# An antibody against the acidic loop and helix of AclJ

An arginine stands near the end of a glutamate-rich helix in AclJ, an actinomycete protein. This helix and an acidic loop near the N-terminus form the site that our antibody Fv faces. Nothing here is measured in a lab: the structures are predicted, and every effect is judged from the modelled interface.

Target: MSPMMYLPDEEDPDTIYVFASKAGAPTNPDWYYNLVTAGEAEIERGTEQYAVTVGEVTGEERDLLFAEQARRYPGFADYAEKTAGIRTIPVLALRRR

Starting Fv: VH: EVKLLESGPGLVAPSESLSITCTISGFSLARTHMSWIRQPPGKGLEWLGVILGDGDTDFNSLFKSRLSITRDNSKSQVFLEMDSLQTDDTAMYYCAKHFGTALIQYWGQGTSVTVSS VL: EIVMTQSPKFMSTSIGDRVNITCKATQNVGNYLTWYQQKPGQSPQALIFLATKRFTGVPARFTGSGSGTDFTLTINNVKSEDLADYFCLQENSYPYTFGSGTKLEIK

Backbone model:
């Protein structure tokens, strides 16, 4: 269980987004593949622990979410620059079951 | 589906005040940033100001003394008020929804306001 | 306040041509630059966000480039439906500011 930065959904309090940035490394972190393969996970958020379903966000929606994360945490803009032309940093939606 | 619809008076006499309502649907207005933009006939676009999700506002300095932006989350409405209108305030007025804290994502269809005696 | 200087003001072009429209910012805006198209009688429609990303449904012949202070919208293989005004917008900091616009006419 590793701590991760997340972005809450604007509308749904039961949805958060996580970013497979790996500090700008050229490959995705192992947890990305594990979550996508499992399609579900258990997460800890504040004092709660609960089950989530996993969905990958792509296209325009992915770009908007990543841009908001980079706005709030400018280090993510650096990660995007480091990975430009190498990989697109995945964004996963985690929705409370 | 996100929708924004502006409703205004159409015609306003010089020196009078303007009040425009933006009615939204398809998203929660709470915690959403909303901008107002205008376009005078045959001219470019002018950003007027924003109301943030927390209710704070920021305005274009050219209009700051005459503008007020407020919201009513229970009615899903955002309001633009402008005082002391002159003929050069004639424009199409738009409300717009932000995505998060920066990017403008959706625009309304606009409402035409003419300032004339 | 960040001033966005857009050029050209007017451009007349032929179908199939390549058109470049530029915006220059007086301060670094990173990649917070959006390009809009406004067809006659319509509200503005977004084409490109974050300087280079196309919105869903925007044809691939529209491309955006640049970062910081110098930005370009390129229209490759211009079509008759591209008759419009084009605007840039910086979204880096308030007050948000638009470029003055480019009117594109098709011969």
């Amino acid at each position: 269980m590793s701590p991760m930065m997340y972005l809450p959904d604007e509308e749904d309090p039961d949805t958060i987004y996580v970013f497979a940035s790996k500090a700008g490394a050229p490959t995705n972190p192992d947890w990305y593949y594990n979550l996508v393969t499992a399609g579900e996970a258990e997460i800890e958020r504040g004092t709660e622990q609960y089950a989530v379903t996993v969905g990958e966000v792509t296209g325009e929606e992915r770009d908007l979410l990543f841009a908001e994360q980079a706005r709030r945490y400018p280090g993510f803009a650096d990660y995007a620059e480091k990975t430009a032309g190498i990989r697109t940093i995945p964004v996963l939606a985690l929705r409370r079951r | 589906e996100v929708k924004l619809l502006e409703s205004g008076p159409g015609l306003v006499a010089p020196s009078e005040s303007l009040s425009i309502t933006c009615t939204i649907s398809g998203f929660s207005l709470a915690r959403t940033h909303m901008s107002w933009i205008r376009q005078p006939p045959g001219k470019g676009l002018e950003w007027l100001g924003v109301i943030l999700g927390d209710g704070d506002t920021d305005f274009n300095s050219l209009f700051k003394s005459r503008l007020s932006i407020t919201r009513d989350n229970s009615k899903s409405q955002v309001f633009l008020e402008m005082d002391s209108l002159q003929t050069d305030d004639t424009a199409m007025y738009y409300c717009a929804k932000h995505f998060g804290t920066a990017l403008i994502q959706y625009w309304g269809q606009g409402t035409s306001v003419t300032v004339s005696s | 306040e960040i001033v966005m200087t857009q050029s050209p003001k007017f451009m007349s072009t032929s179908i199939g041509d390549r058109v470049n429209i530029t915006c220059k910012a007086t301060q670094n805006v990173g990649n917070y630059l959006t390009w809009y198209q406004q067809k006659p009688g319509q509200s503005p429609q977004a084409l490109i966000f974050l300087a280079t990303k196309r919105f869903t449904g925007v044809p691939a012949r529209f491309t955006g480039s640049g970062s910081g202070t110098d930005f370009t919208l390129t229209i490759n293989n211009v079509k008759s439906e591209d008759l419009a005004d084009y605007f840039c917008l910086q979204e880096n900091s308030y007050p948000y500011t638009f470029g003055s616009g480019t009117k594109l006419e098709i011969k």

Numbering runs sequentially along each chain. Antibody residues carry HC or LC, for heavy or light chain, and all others belong to AclJ. Each step is compared with the working design, the best so far.

## CDR-H3 and CDR-L2

HC A102I + LC K53F makes predicted affinity much lower. HC A102 packed on R71 and LC K53 on D63, but the variant has no reliable pose. Crowding, or losing a positive charge beside an aspartate, could be responsible.

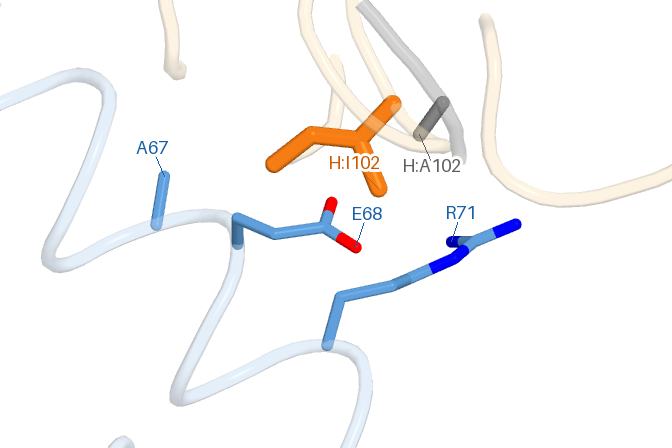
HC A102I, laid onto the earlier pose near A67, E68 and R71, with the old side chain gray, the new one orange and target residues blue. These views use one predicted model apiece and draw its polar contacts as dashes; the discussion ignores those that don't recur across predictions.

HC G100Y + LC F55R is predicted to improve binding, and becomes the working design. The glycine offered only a backbone hydrogen bond to E10. Tyrosine keeps it, packs on L7, E10, L65 and E68, and hydrogen-bonds to the backbone of P8 and E10, bridging loop and helix. LC R55 still packs on E60 and adds a salt bridge. Either change could account for the gain.

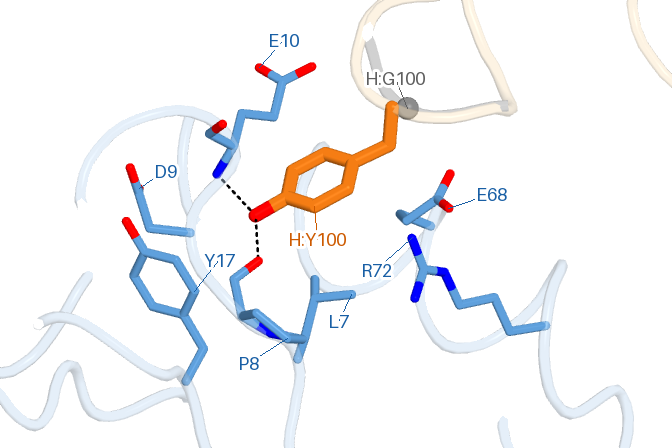
HC G100Y among L7, P8, E10 and E68.

With HC H98L + LC F49A, predicted affinity is about the same, so the working design stays. HC 98 only grazes E10 either way. The alanine gives up the phenylalanine's packing on E60, D63 and L64, perhaps offset by LC L50 reaching L64 and LC Y32 packing on A67.

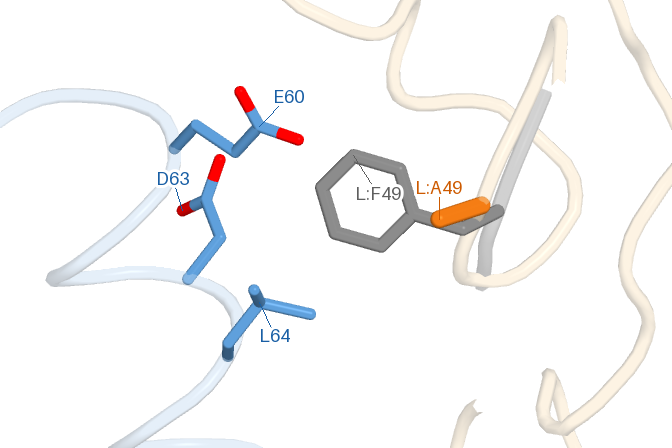
LC F49A opposite E60, D63 and L64.

## The helix flank and the loop–helix junction

HC L103F + LC Y32R has little predicted effect and is not kept. HC F103 packs on L64, which the leucine scarcely reached. LC R32 trades the tyrosine's contacts with R71 for packing on A67, while preserving a hydrogen bond to the A67 backbone.

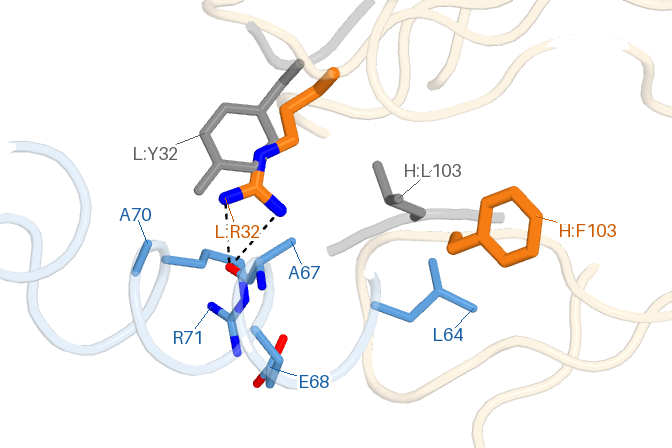
LC Y32R and HC L103F beside L64, A67 and R71.

HC Y100M leaves predicted affinity essentially level, and tyrosine stays. Methionine loses L65 and the side-chain hydrogen bonds, yet still packs on L7, E10 and E68 and adds D9. A long, largely nonpolar side chain seems sufficient here.

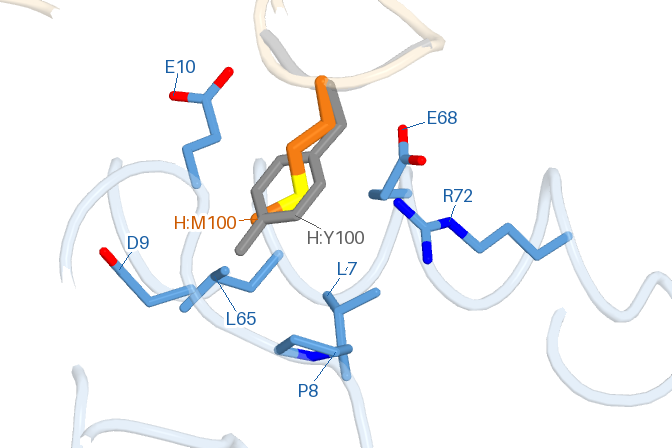
HC Y100M among L7, D9, E10 and E68.

HC K97R + LC Y32I is predicted to impair binding and is dropped. Arginine keeps the lysine's salt bridge to E10, but isoleucine loses the tyrosine's hold on A67 and R71. HC T101 also loses its hydrogen bonds to E68. The contacts cast more suspicion on the isoleucine, without isolating it.

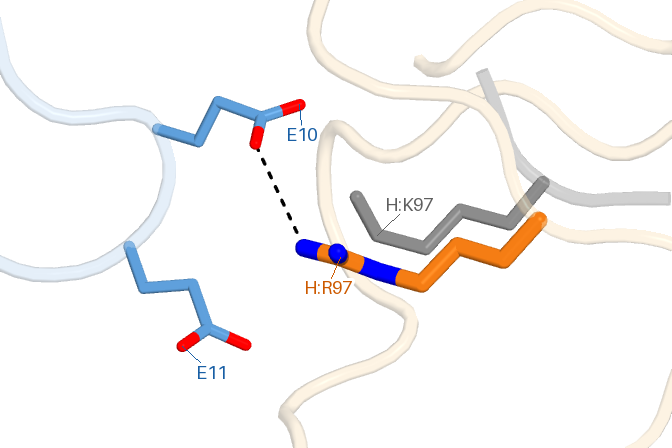
HC K97R near E10 and E11.

For HC Y100N, predicted affinity is lower. Asparagine hydrogen-bonds to D9 and the E10 backbone but abandons L7, L65 and E68, and the HC K97 salt bridge shifts from E10 to E11. It is probably too short and polar to span the junction, so tyrosine remains.

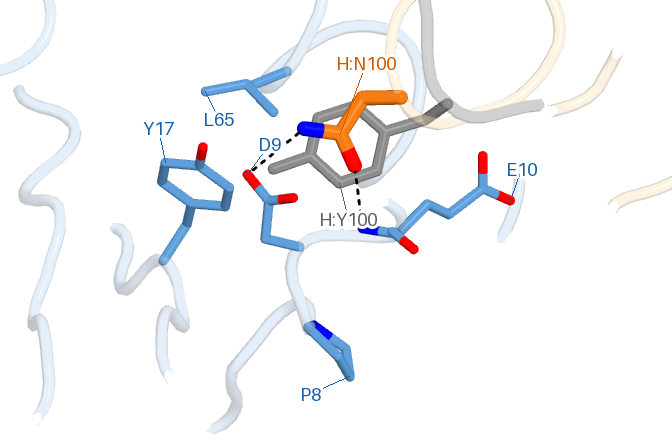
HC Y100N near P8, D9, E10 and L65, with the old binder laid onto the new pose.

LC Y32F also lowers predicted affinity and is set aside. The ring still packs on R71, but the hydrogen bonds to the backbone of A67 and R71 go with the hydroxyl. This suggests that a donor matters here, which fits the tolerated arginine and the setback with isoleucine.

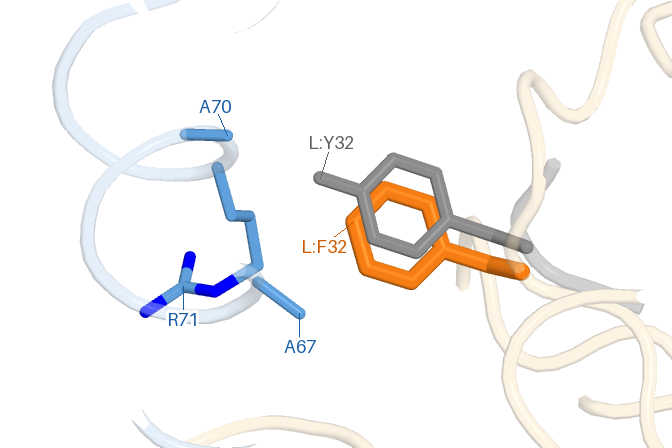
LC Y32F beside A67, A70 and R71.

HC F99P + LC T56F is predicted to impair binding severely, and both are discarded. Proline loses the phenylalanine's packing on L64 and L65 and may distort CDR-H3, since HC Y100 also lets go of L7 and P8. LC F56 keeps the backbone hydrogen bond to E60 but lacks the one from the threonine hydroxyl.

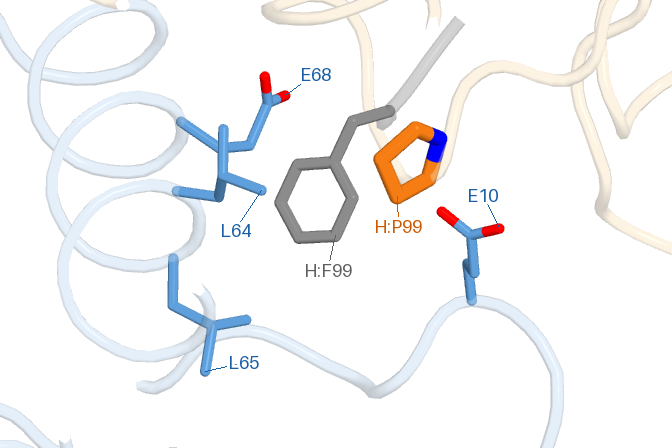
HC F99P near E10, L64, L65 and E68.

With HC Y100D + LC S93D, predicted affinity is far lower, and neither is kept. HC D100 finds a salt bridge to R72, but loses L7 and L65 and sits close to E10 and E68, where repulsion is likely. LC S93 only brushed R71, and its replacement makes no stable contact.

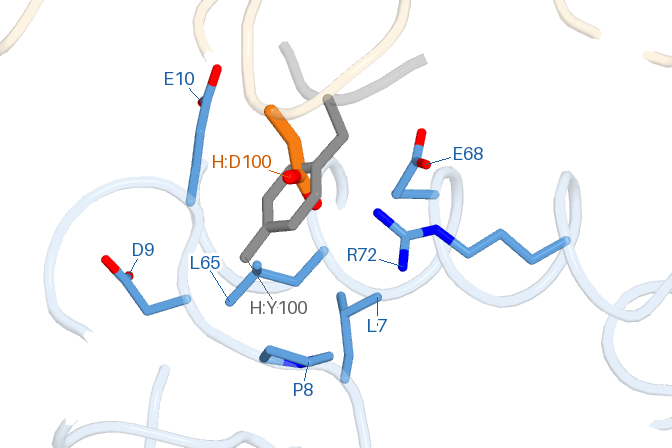
HC Y100D among E10, E68 and R72.

HC Y100V + LC Y32F gives lower predicted affinity and is not adopted. Valine reaches only E68, and LC F32 packs on A67 and R71 without hydrogen bonding. Because LC Y32F is unfavorable alone, the valine's share is uncertain.

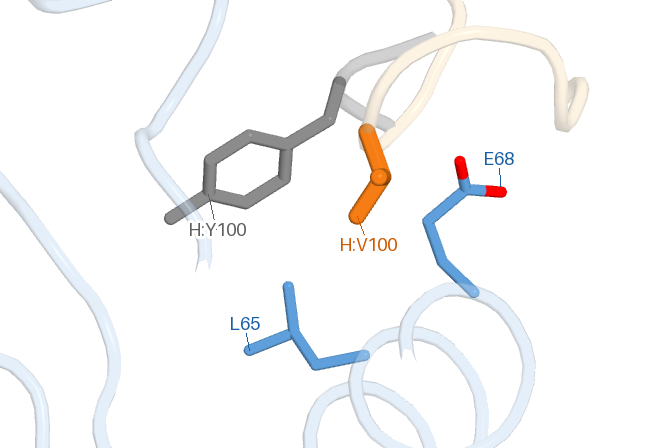
HC Y100V near L65 and E68, with the old binder laid onto the new pose.

## CDR-L3 and CDR-H1

LC E91V is predicted to improve binding and enters the working design. The glutamate bonded to R71 through its backbone, and valine has no persistent target contact in this model. The gains lie elsewhere: HC A30 and HC T32 pack on E11, and HC R31 forms a backbone hydrogen bond with E10, although HC K97 loses its salt bridge there. Removing a negative charge near an acidic target may help, but the effect looks indirect.

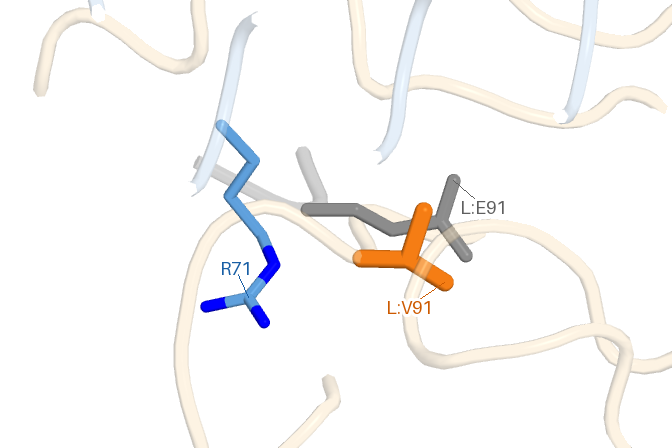
LC E91V beside R71.

After HC T32V, predicted affinity is higher again, and the valine is carried forward. Both residues pack on E10 and E11, so the contacts do not explain the gain. A methyl may suit the glutamates' aliphatic stems better than a hydroxyl does.

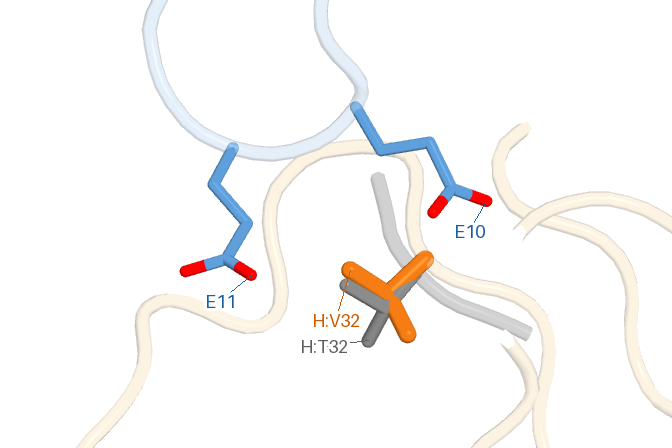
HC T32V against E10 and E11.

## The helix face and the edge of the loop

HC A102V + LC R54P is predicted to improve binding, and both join the working design. The alanine by now only skimmed L64 and A67, whereas valine packs on both and on E68. HC T101 gains a backbone hydrogen bond to R71. LC 54 hardly meets E60 before or after, so better filling by valine is the likelier explanation, though proline could stiffen CDR-L2.

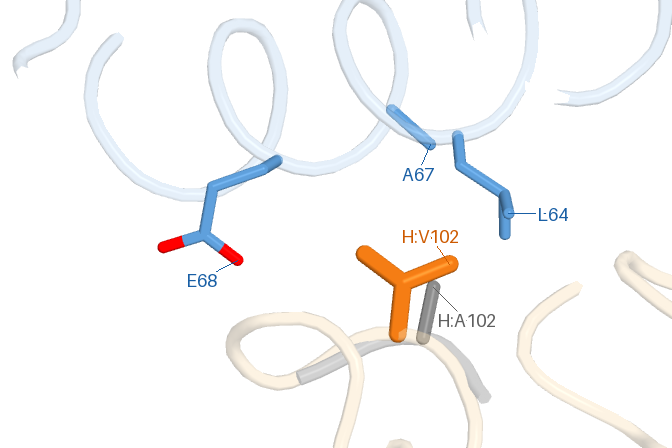
HC A102V against L64, A67 and E68.

HC S28D + HC R31M makes no real difference to predicted binding and is left out. HC D28 loses the serine's backbone hydrogen bond to E11. HC M31 retains the arginine's packing and backbone bond with E10, neither of which requires a charge.

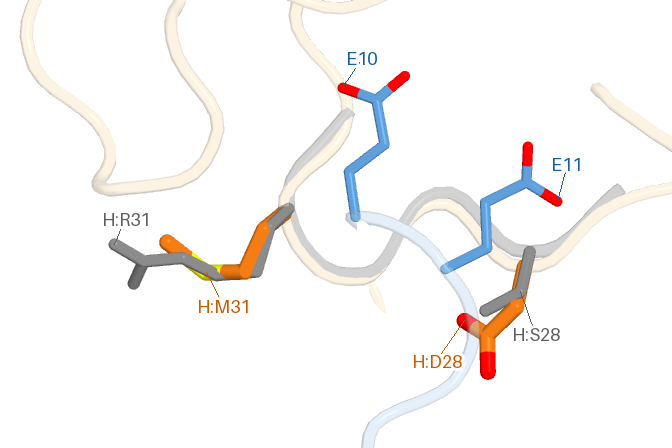
HC R31M and HC S28D beside E10 and E11.

With LC L50I, predicted affinity is about unchanged, so leucine stays. Both isomers pack on A67. LC Y32 regains a hydrogen bond to the R71 backbone, while the salt bridges from HC K97 to E11 and from LC K53 to D63 disappear.

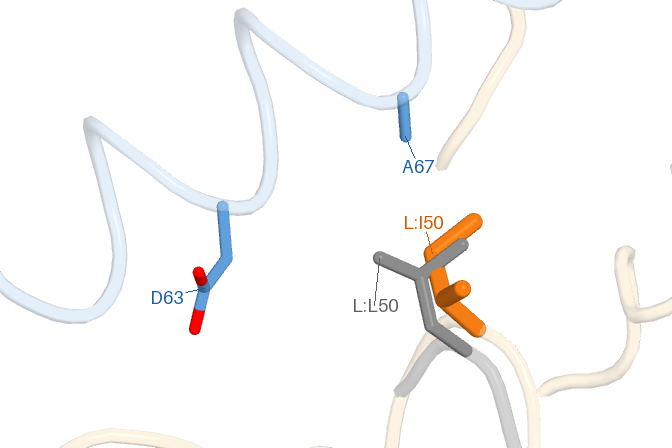
LC L50I near D63 and A67.

## What the AclJ surface asks for

The best design overall carries HC T32V + HC G100Y + HC A102V + LC R54P + LC F55R + LC E91V. Its modelled interface is confident, and its predicted affinity is much higher than at the start.

Final Fv: VH: EVKLLESGPGLVAPSESLSITCTISGFSLARVHMSWIRQPPGKGLEWLGVILGDGDTDFNSLFKSRLSITRDNSKSQVFLEMDSLQTDDTAMYYCAKHFYTVLIQYWGQGTSVTVSS VL: EIVMTQSPKFMSTSIGDRVNITCKATQNVGNYLTWYQQKPGQSPQALIFLATKPRTGVPARFTGSGSGTDFTLTINNVKSEDLADYFCLQVNSYPYTFGSGTKLEIK

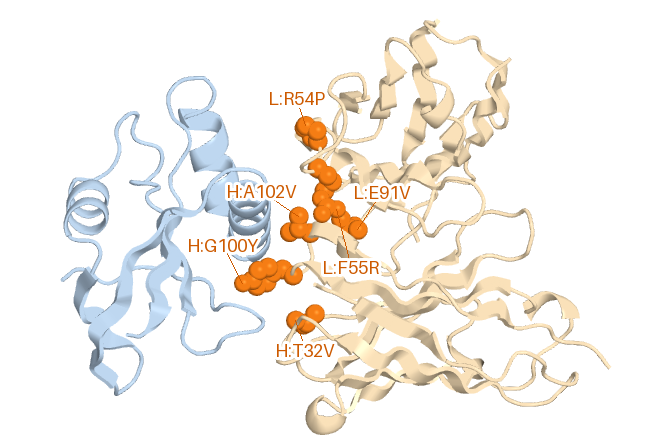
The final complex, with AclJ pale blue, the Fv pale orange and side chains that differ from the start as orange spheres.

The predictions favor a nonpolar core in CDR-H3: phenylalanine at HC 99 on L64 and L65, tyrosine or methionine at HC 100 reaching from L7 to E68, and valine at HC 102 against L64 and A67. Between them, HC T101 hydrogen-bonds to E68 and R71.

Around this core, the favored design sets positive side chains against acidic ones, with LC R55 at E60, LC K53 at D63 and HC K97 at E11. The models prefer valine at HC 32 and LC 91. They also prefer tyrosine to phenylalanine at LC 32, although it only packs on R71 in the final pose. HC 31 and LC 49 and 50 look more permissive.

The predictions argue against short polar or acidic residues at HC 100 and against removing the hydrogen-bond donor at LC 32. Proline at HC 99, isoleucine at HC 102 and phenylalanine at LC 53 or 56 also deserve caution, though each appears only in a pair predicted to impair binding severely.